# Fitting a nanobody to a strand edge on antibiotic biosynthesis monooxygenase

An exposed stretch of protein backbone poses a chemical problem: a binder must replace the hydrogen bonds it makes with water while also fitting the side chains around it. This site, on an antibiotic biosynthesis monooxygenase from Alphaproteobacteria, presented such a stretch where a helix led into a strand, with both nonpolar and charged residues alongside.

Target sequence: MYGLIGKITAVAGKSDELASILVEGTKNMPGCVSYTIAKCTEESDLLWITEVWLDKSNHEASLQLPAVQAAIGKGRPLIAGMERVATTNPVE

Starting nanobody: EVQLVESGGGLVQPGRSLTLSCAASGFTVYDLKMGWYRQAPGKQRELVAAITGDSTWYADSVKGRFTISRDNAKNSIYLQMNSLRPEDTALYYCAAISFKEFKTYWGQGTQVTVSS

Predicted complex (target, then binder):
């Protein structure tokens, strides 16, 4: 399995709106085992994103899904930063 | 290789102006969301101005005083900072957000100090 840990910083005051867009755009993705969007308790407007995929190719294919592309378009004005923190091999 | 090089920082008196420049290489500045961030000692880094395509955004603390602009021919962005206040003292960073790569590219920063 292929894991991703990343963070997205929303524009000030926009993290709830951004999280809603991301949740909607990441439903029903083929080969996605889990996709968690969590609000950081210590930094305002920081979202943590933890993903598990069956393999890397499933993640790469997800970027072409219409729902994912729509979420990227709607989310872009609300994003102040992004960082891939780690790629992982989930033990389970 | 992506690089961002800031310049134009310095020591200025309150009420004066500075222009920061950020020269980009390794990408076209029109293609990415670009922004200026600042970090004062002991504070979190904050976005103060951004430009995406033809759209601009400003934090409330700088709105009306700061202006972000882009020069596509020089592959650069700028921050015009007017009516500077001591609370604008910070290390100012240029940044570029690549949504395709899920990555933010950062410059090394340029110091702005506003004091009498």
């Amino acid at each position: 399995m292929y894991g991703l840990i990343g963070k997205i910083t929303a524009v000030a005051g926009k993290s709830d709106e951004l999280a809603s867009i991301l949740v909607e755009g990441t439903k029903n993705m083929p080969g996605c085992v889990s996709y968690t969007i969590a609000k950081c308790t210590e930094e305002s407007d920081l979202l943590w994103i933890t993903e598990v995929w069956l393999d890397k190719s499933n993640h790469e294919a997800s970027l072409q899904l219409p729902a994912v592309q729509a979420a990227i378009g709607k989310g872009r004005p609300l994003i102040a930063g992004m960082e891939r923190v780690a790629t992982t091999n989930p033990v389970e | 290789e992506v690089q961002l090089v800031e310049s134009g920082g310095g020591l200025v008196q309150p009420g004066r102006s500075l222009t920061l420049s950020c020269a980009a290489s390794g990408f076209t500045v029109y293609d990415l969301k670009m922004g200026w961030y600042r970090q004062a000692p002991g504070k979190q880094r904050e976005l103060v101005a951004a430009i995406t395509g033809d759209s601009t955004w400003y934090a409330d603390s700088v709105k009306g005083r700061f202006t972000i602009s882009r020069d596509n021919a020089k592959n650069s962005i700028y921050l015009q900072m007017n009516s500077l206040r001591p609370e604008d003292t910070a290390l100012y960073y240029c940044a570029a957000i690549s949504f395709k790569e899920f990555k933010t590219y950062w410059g090394q920063g340029t110091q702005v100090t506003v004091s009498s």

All structures and binding outcomes here were computed, not measured. Residues are numbered sequentially along each chain, without an antibody numbering scheme. Every mutation was made in the nanobody, and each variant was compared with its parent, the best design up to that point.

In the starting model, the nanobody's K33, Y37 and T104 hydrogen-bonded to the target backbone between R76 and M82. Its CDR3 loop laid I97, F99 and F102 around target M82, while its L47 rested on target A80 and its W57 on target V11.

## 1. Positions 56, 57 and 101

This variant combined T to L at position 56, W to Y at position 57 and E to K at position 101. Its predicted binding surpassed that of the parent, and all three mutations were carried forward.

In CDR2, Y57 lay against target V11 as the tryptophan had, so a smaller ring seemed sufficient to cover the valine. Positions 56 and 101 had no lasting contact before or after, and the contacts did not explain the gain.

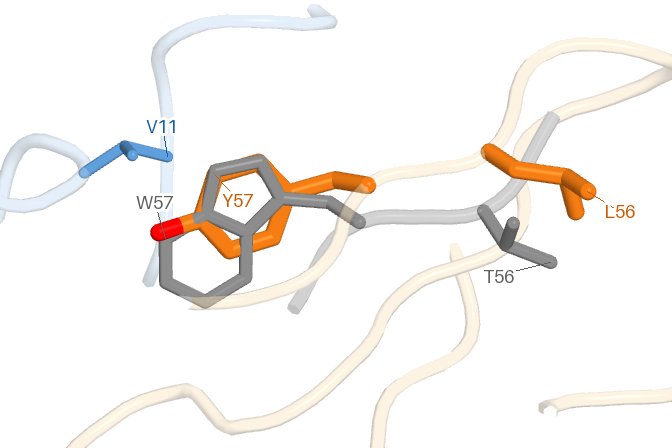
W to Y at position 57 and T to L at position 56, with old side chains in gray, new ones in orange and target V11 in blue. These views use one predicted model apiece and draw its polar contacts as dashes; the text follows the consensus of the predictions, so the two can differ.

## 2. Position 32

The modelled effect of L to Y at position 32 on binding was neutral, and the parent was retained. This CDR1 leucine only grazed target R76, and the tyrosine found no stable partner, so there was apparently little to lose.

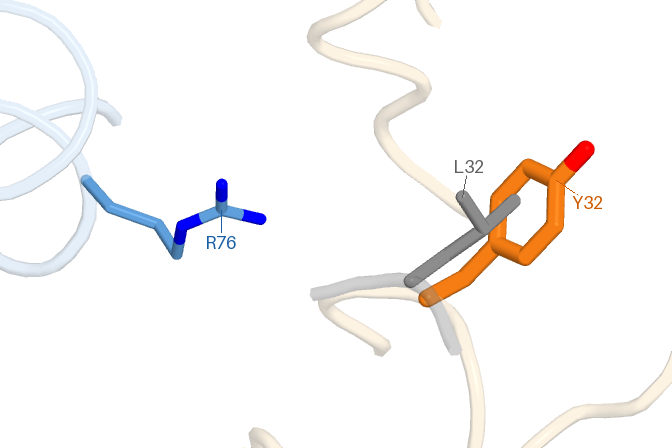
L to Y at position 32, with target R76.

## 3. Positions 28, 98 and 100

The short version for T to S at position 28, S to D at position 98 and K to D at position 100: better predicted binding. This variant became the parent.

Positions 28 and 100 made no persistent contact, and D98 brushed target M82 as the serine had. Elsewhere, framework Q44 gained packing against target E43 and a hydrogen bond to the backbone of target S44. CDR3 also became more negative, but no single mutation could be credited.

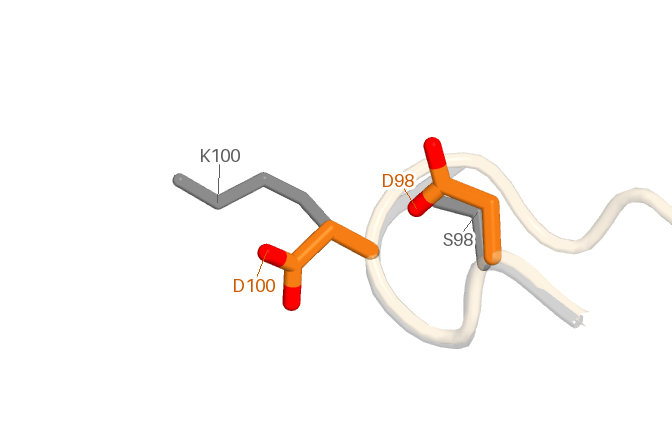
S to D at position 98 and K to D at position 100, with no target residue near enough to draw.

## 4. Positions 52, 97 and 99

With T to P at position 52, I to V at position 97 and F to T at position 99, predicted binding fell far behind that of the parent.

P52 exchanged a faint touch on target R76 for packing on V11 and A80. However, I97 had spanned target I79 through M82, whereas V97 reached only M82. Likewise, F99 had covered target R76, I79 and M82, whereas T99 reached only I79. The nanobody shifted, moving its Y37 hydrogen bond from target A80 to M82. Loss of nonpolar bulk in CDR3 was a plausible cause, though the proline may have contributed.

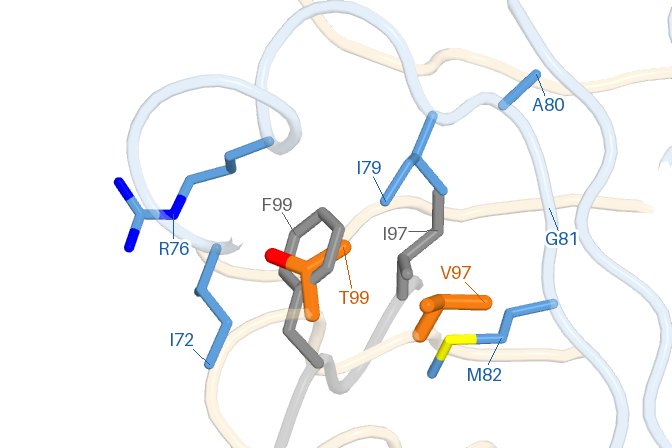
F to T at position 99 and I to V at position 97, with target R76, I79, A80 and M82.

## 5. Position 33

The computed effect of K to W at position 33 was strongly detrimental.

The lysine had hydrogen-bonded to the backbone of target R76, P77 and I79. Carbonyl oxygens exposed at the end of a helix suit a positive amine that donates in several directions. Tryptophan, with one donor on a rigid ring, instead bonded to and leaned on target A80, and the pose moved. A new salt bridge between nanobody R45 and target E83 evidently did not compensate.

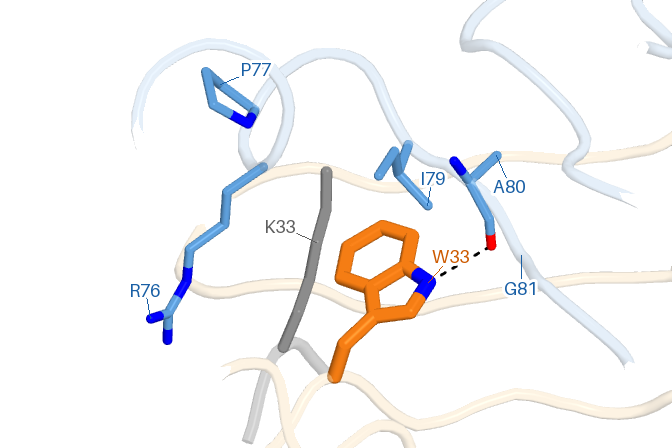
K to W at position 33, with target R76, P77, I79 and A80.

## 6. Positions 57, 102 and 104

For Y to N at position 57, F to Q at position 102 and T to Q at position 104, the forecast was much worse binding.

In a displaced pose, N57 left target V11 for A80 and the backbone of A12. Q102 touched target L63, abandoning the I8, M82, E83 and R84 patch that the phenylalanine had covered. Q104 bonded to the target backbone at M82 and R84 but lacked the threonine's backbone-to-backbone pairing with M82. New polar contacts seemed a poor trade for ring packing and strand pairing.

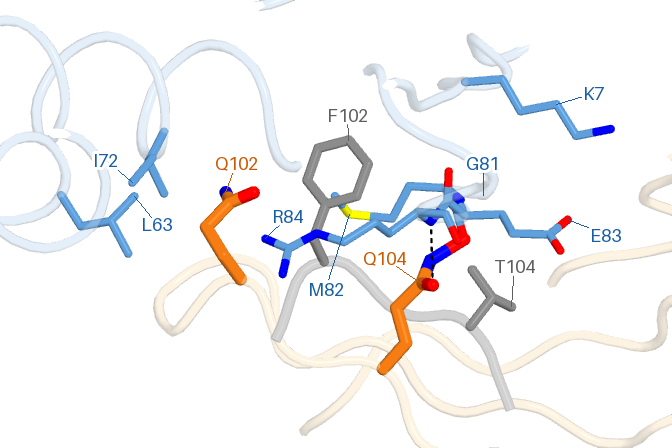
F to Q at position 102 and T to Q at position 104, with target L63, M82, E83 and R84.

## 7. Positions 57, 99 and 104

Expected binding by the variant with Y to L at position 57, F to Y at position 99 and T to K at position 104 trailed the parent's by a wide margin.

The original residues had engaged target V11, the surface around I79 and the M82 backbone, respectively. The variant could not be placed reliably, so its contacts offered no explanation.

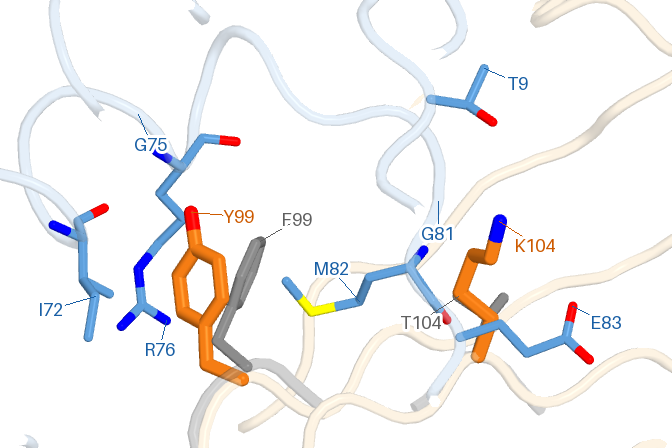
F to Y at position 99 and T to K at position 104, overlaid on the parent's pose, with target R76, G81 and M82.

## 8. Positions 33, 99 and 102

Together, K to V at position 33, F to E at position 99 and F to Y at position 102 were highly unfavorable for predicted binding.

V33 touched target A80 but had no side-chain donor to replace the lysine's hydrogen bonds. E99 merely skimmed the surface that the phenylalanine had covered, forming no salt bridge with target R76. With the nanobody repositioned, Y102 lay on target L63 and M82. Several anchors changed at once, so the loss could not be apportioned.

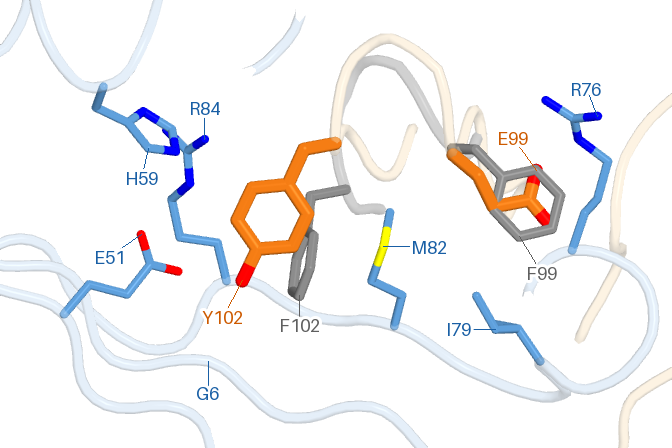
F to Y at position 102 and F to E at position 99, with target R76, I79, M82 and R84.

## 9. Positions 57, 97 and 99

The short version for Y to K at position 57, I to F at position 97 and F to D at position 99: far weaker expected binding.

No dependable pose emerged. Charges replaced rings that had covered target V11 and I79, and a larger residue replaced the isoleucine lying over target G81. Either the cost of burying charge or crowding could have been responsible.

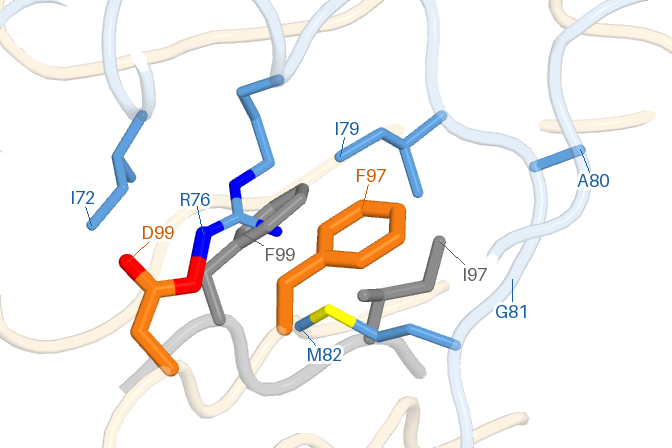
I to F at position 97 and F to D at position 99, with target R76, I79, G81 and M82.

## 10. Positions 97, 99 and 102

After I to L at position 97, F to D at position 99 and F to S at position 102, modelled binding lagged far behind the parent's.

All three original side chains had gathered around target M82. The new arrangement was too uncertain to interpret, but replacing both rings with small polar groups probably removed much of the nonpolar contact.

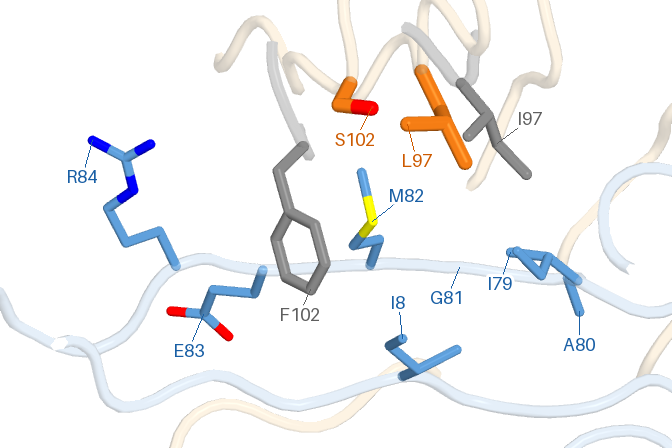
I to L at position 97 and F to S at position 102, with target I8, I79, M82 and R84.

## 11. Positions 52, 97 and 102

The predicted effect of T to A at position 52, I to L at position 97 and F to V at position 102 was severely detrimental.

A52 lost a marginal contact with target R76, and L97 kept target I79, A80 and M82 but missed G81. V102 made a backbone hydrogen bond with target R84 yet packed only against M82. All the replacements were nonpolar, which suggested that shape and reach mattered too.

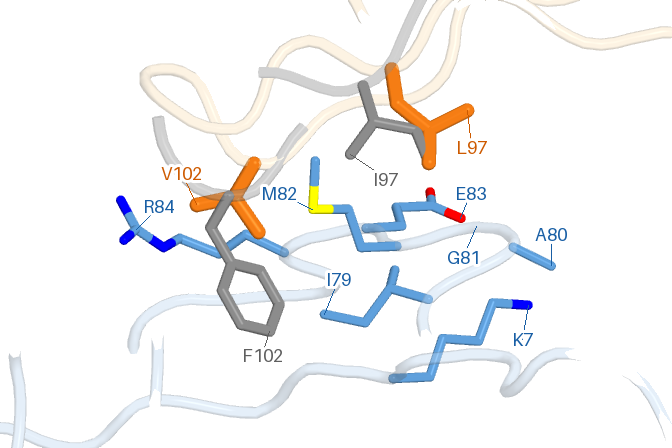
F to V at position 102 and I to L at position 97, with target I79, G81, M82 and R84.

## 12. Position 102

For F to A at position 102, the prediction was worse binding.

A102 paired its backbone with target R84, but the packing on target I8, M82, E83 and R84 disappeared. This single mutation isolated the ring's contribution and implied that a backbone bond could not stand in for it.

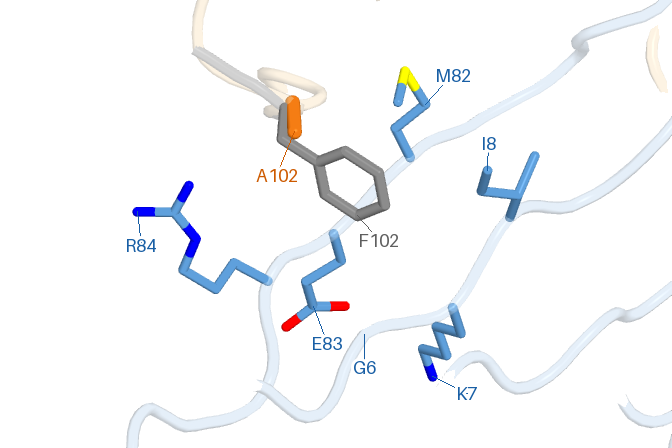
F to A at position 102, with target I8, M82, E83 and R84.

## 13. Position 32

When L to Y at position 32 was tried on the current parent, computed binding trailed that of the parent.

Neither residue held a contact with the target. The same mutation had been neutral in variant 2, and the contacts did not account for the difference. Its effect may have depended on the surrounding sequence.

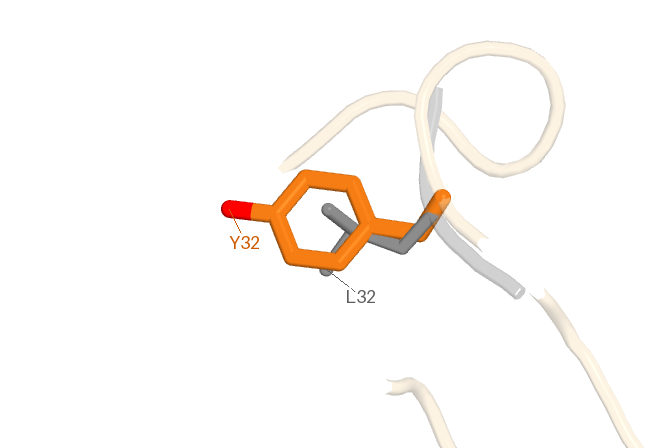
L to Y at position 32, with no target residue close enough to show.

## 14. Positions 57, 102 and 103

The combined effect of Y to F at position 57, F to T at position 102 and K to I at position 103 on predicted binding was very damaging.

As the pose changed, F57 moved from target V11 to T9 and A80, and T102 left the target strand for L63. Position 103 stayed in glancing contact with target M82. Losing the ring at 102 probably contributed, given variant 12, although the drop here was larger.

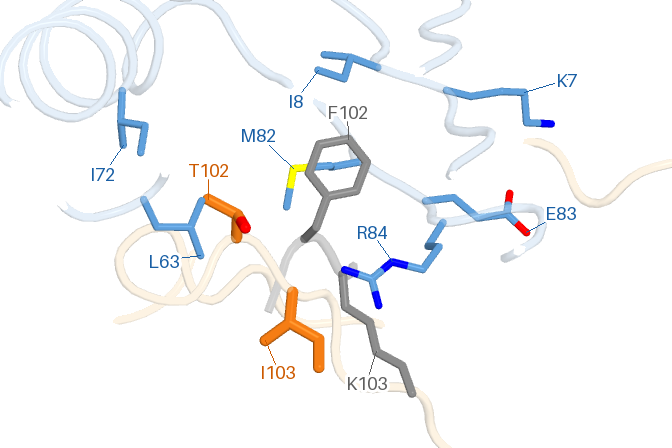
F to T at position 102 and K to I at position 103, with target I8, L63, M82 and R84.

## 15. Position 52

The short version for T to D at position 52: stronger predicted binding. The mutation was carried forward.

The threonine had scarcely reached target R76, whereas the aspartate packed against it and formed a salt bridge. The gain likely came from pairing the arginine's positive charge from CDR2 while the nanobody's F99 stayed in place against the same residue.

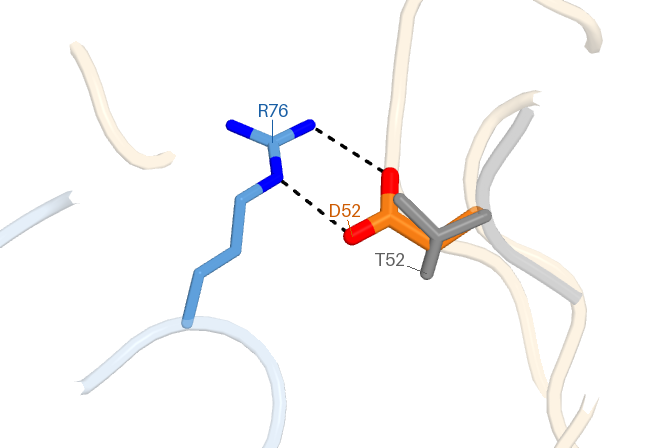
T to D at position 52, with target R76.

## 16. Positions 97, 99 and 104

With I to R at position 97, F to H at position 99 and T to F at position 104, expected binding fell far short of the parent's.

No trustworthy placement was found. The parent's I97 and F99 had covered target I79 and M82, a surface presumably ill suited to more polar residues. The strand pairing at nanobody position 104 may also have suffered.

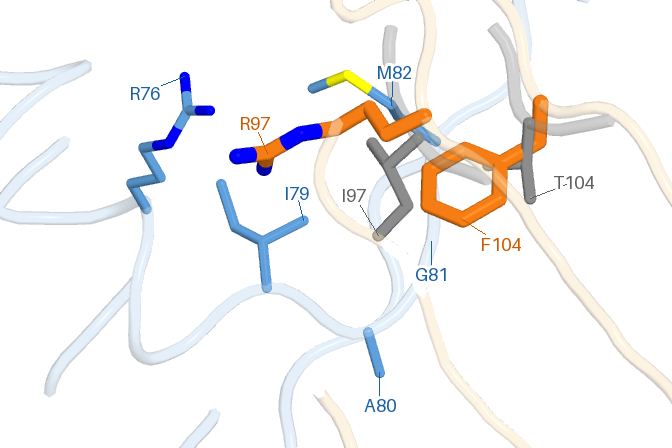
I to R at position 97 and T to F at position 104, overlaid on the parent's pose, with target I79, A80, G81 and M82.

## 17. Position 102

The modelled effect of F to R at position 102 on binding was detrimental.

R102 kept the packing on target M82 and the backbone bond with R84, and added a salt bridge to target E51. It lost the ring's packing on target I8, E83 and R84, which was apparently worth more than the new charge pair.

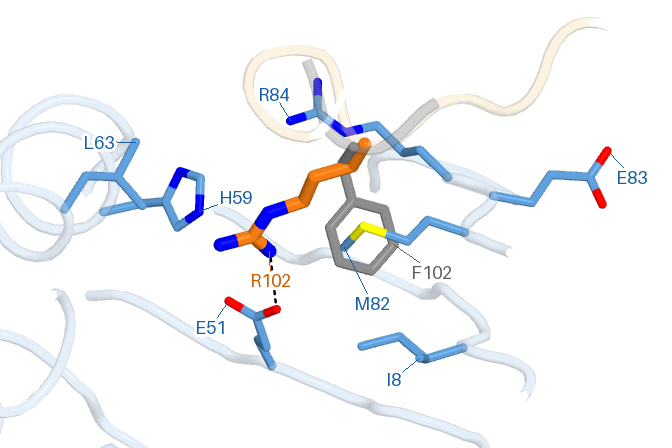
F to R at position 102, with target I8, E51, M82 and R84.

## What this target wants from a binder

Variant 15 was the best overall, with predicted binding far better than the start's and a confidently modelled interface. Its new residues were S28, D52, L56, Y57, D98, D100 and K101.

Final nanobody: EVQLVESGGGLVQPGRSLTLSCAASGFSVYDLKMGWYRQAPGKQRELVAAIDGDSLYYADSVKGRFTISRDNAKNSIYLQMNSLRPEDTALYYCAAIDFDKFKTYWGQGTQVTVSS

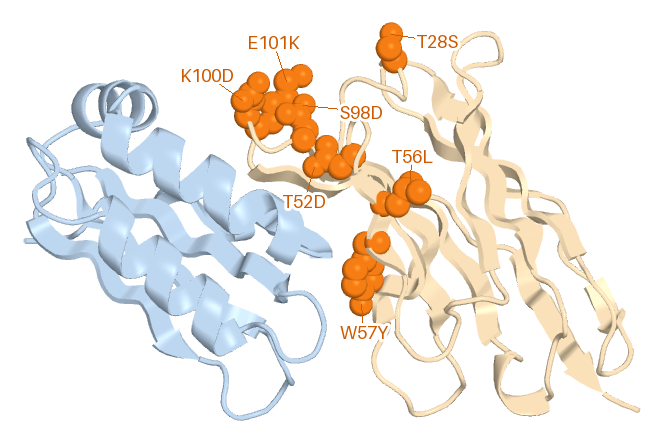
The final complex, with the target in pale blue, the nanobody in pale orange and side chains that differ from the start as orange spheres.

The predictions favored a binder that satisfied the target's exposed backbone: lysine at 33 for the helix end, tyrosine at 37 for target A80 and threonine at 104 for target M82. They favored nonpolar cover alongside, with isoleucine at 97 and phenylalanine at 99 and 102. Aspartate at 52 complemented target R76, and tyrosine at 57 covered target V11. Single mutations supported the choices at 33, 52 and 102. Positions 57, 97, 99 and 104 changed only in combinations, and 37 was never varied.

The predictions disfavored replacing the nanobody's K33, shrinking its CDR3 packing residues or making them polar. A salt bridge helped where it added to the existing packing, but did not make up for the loss of an aromatic ring.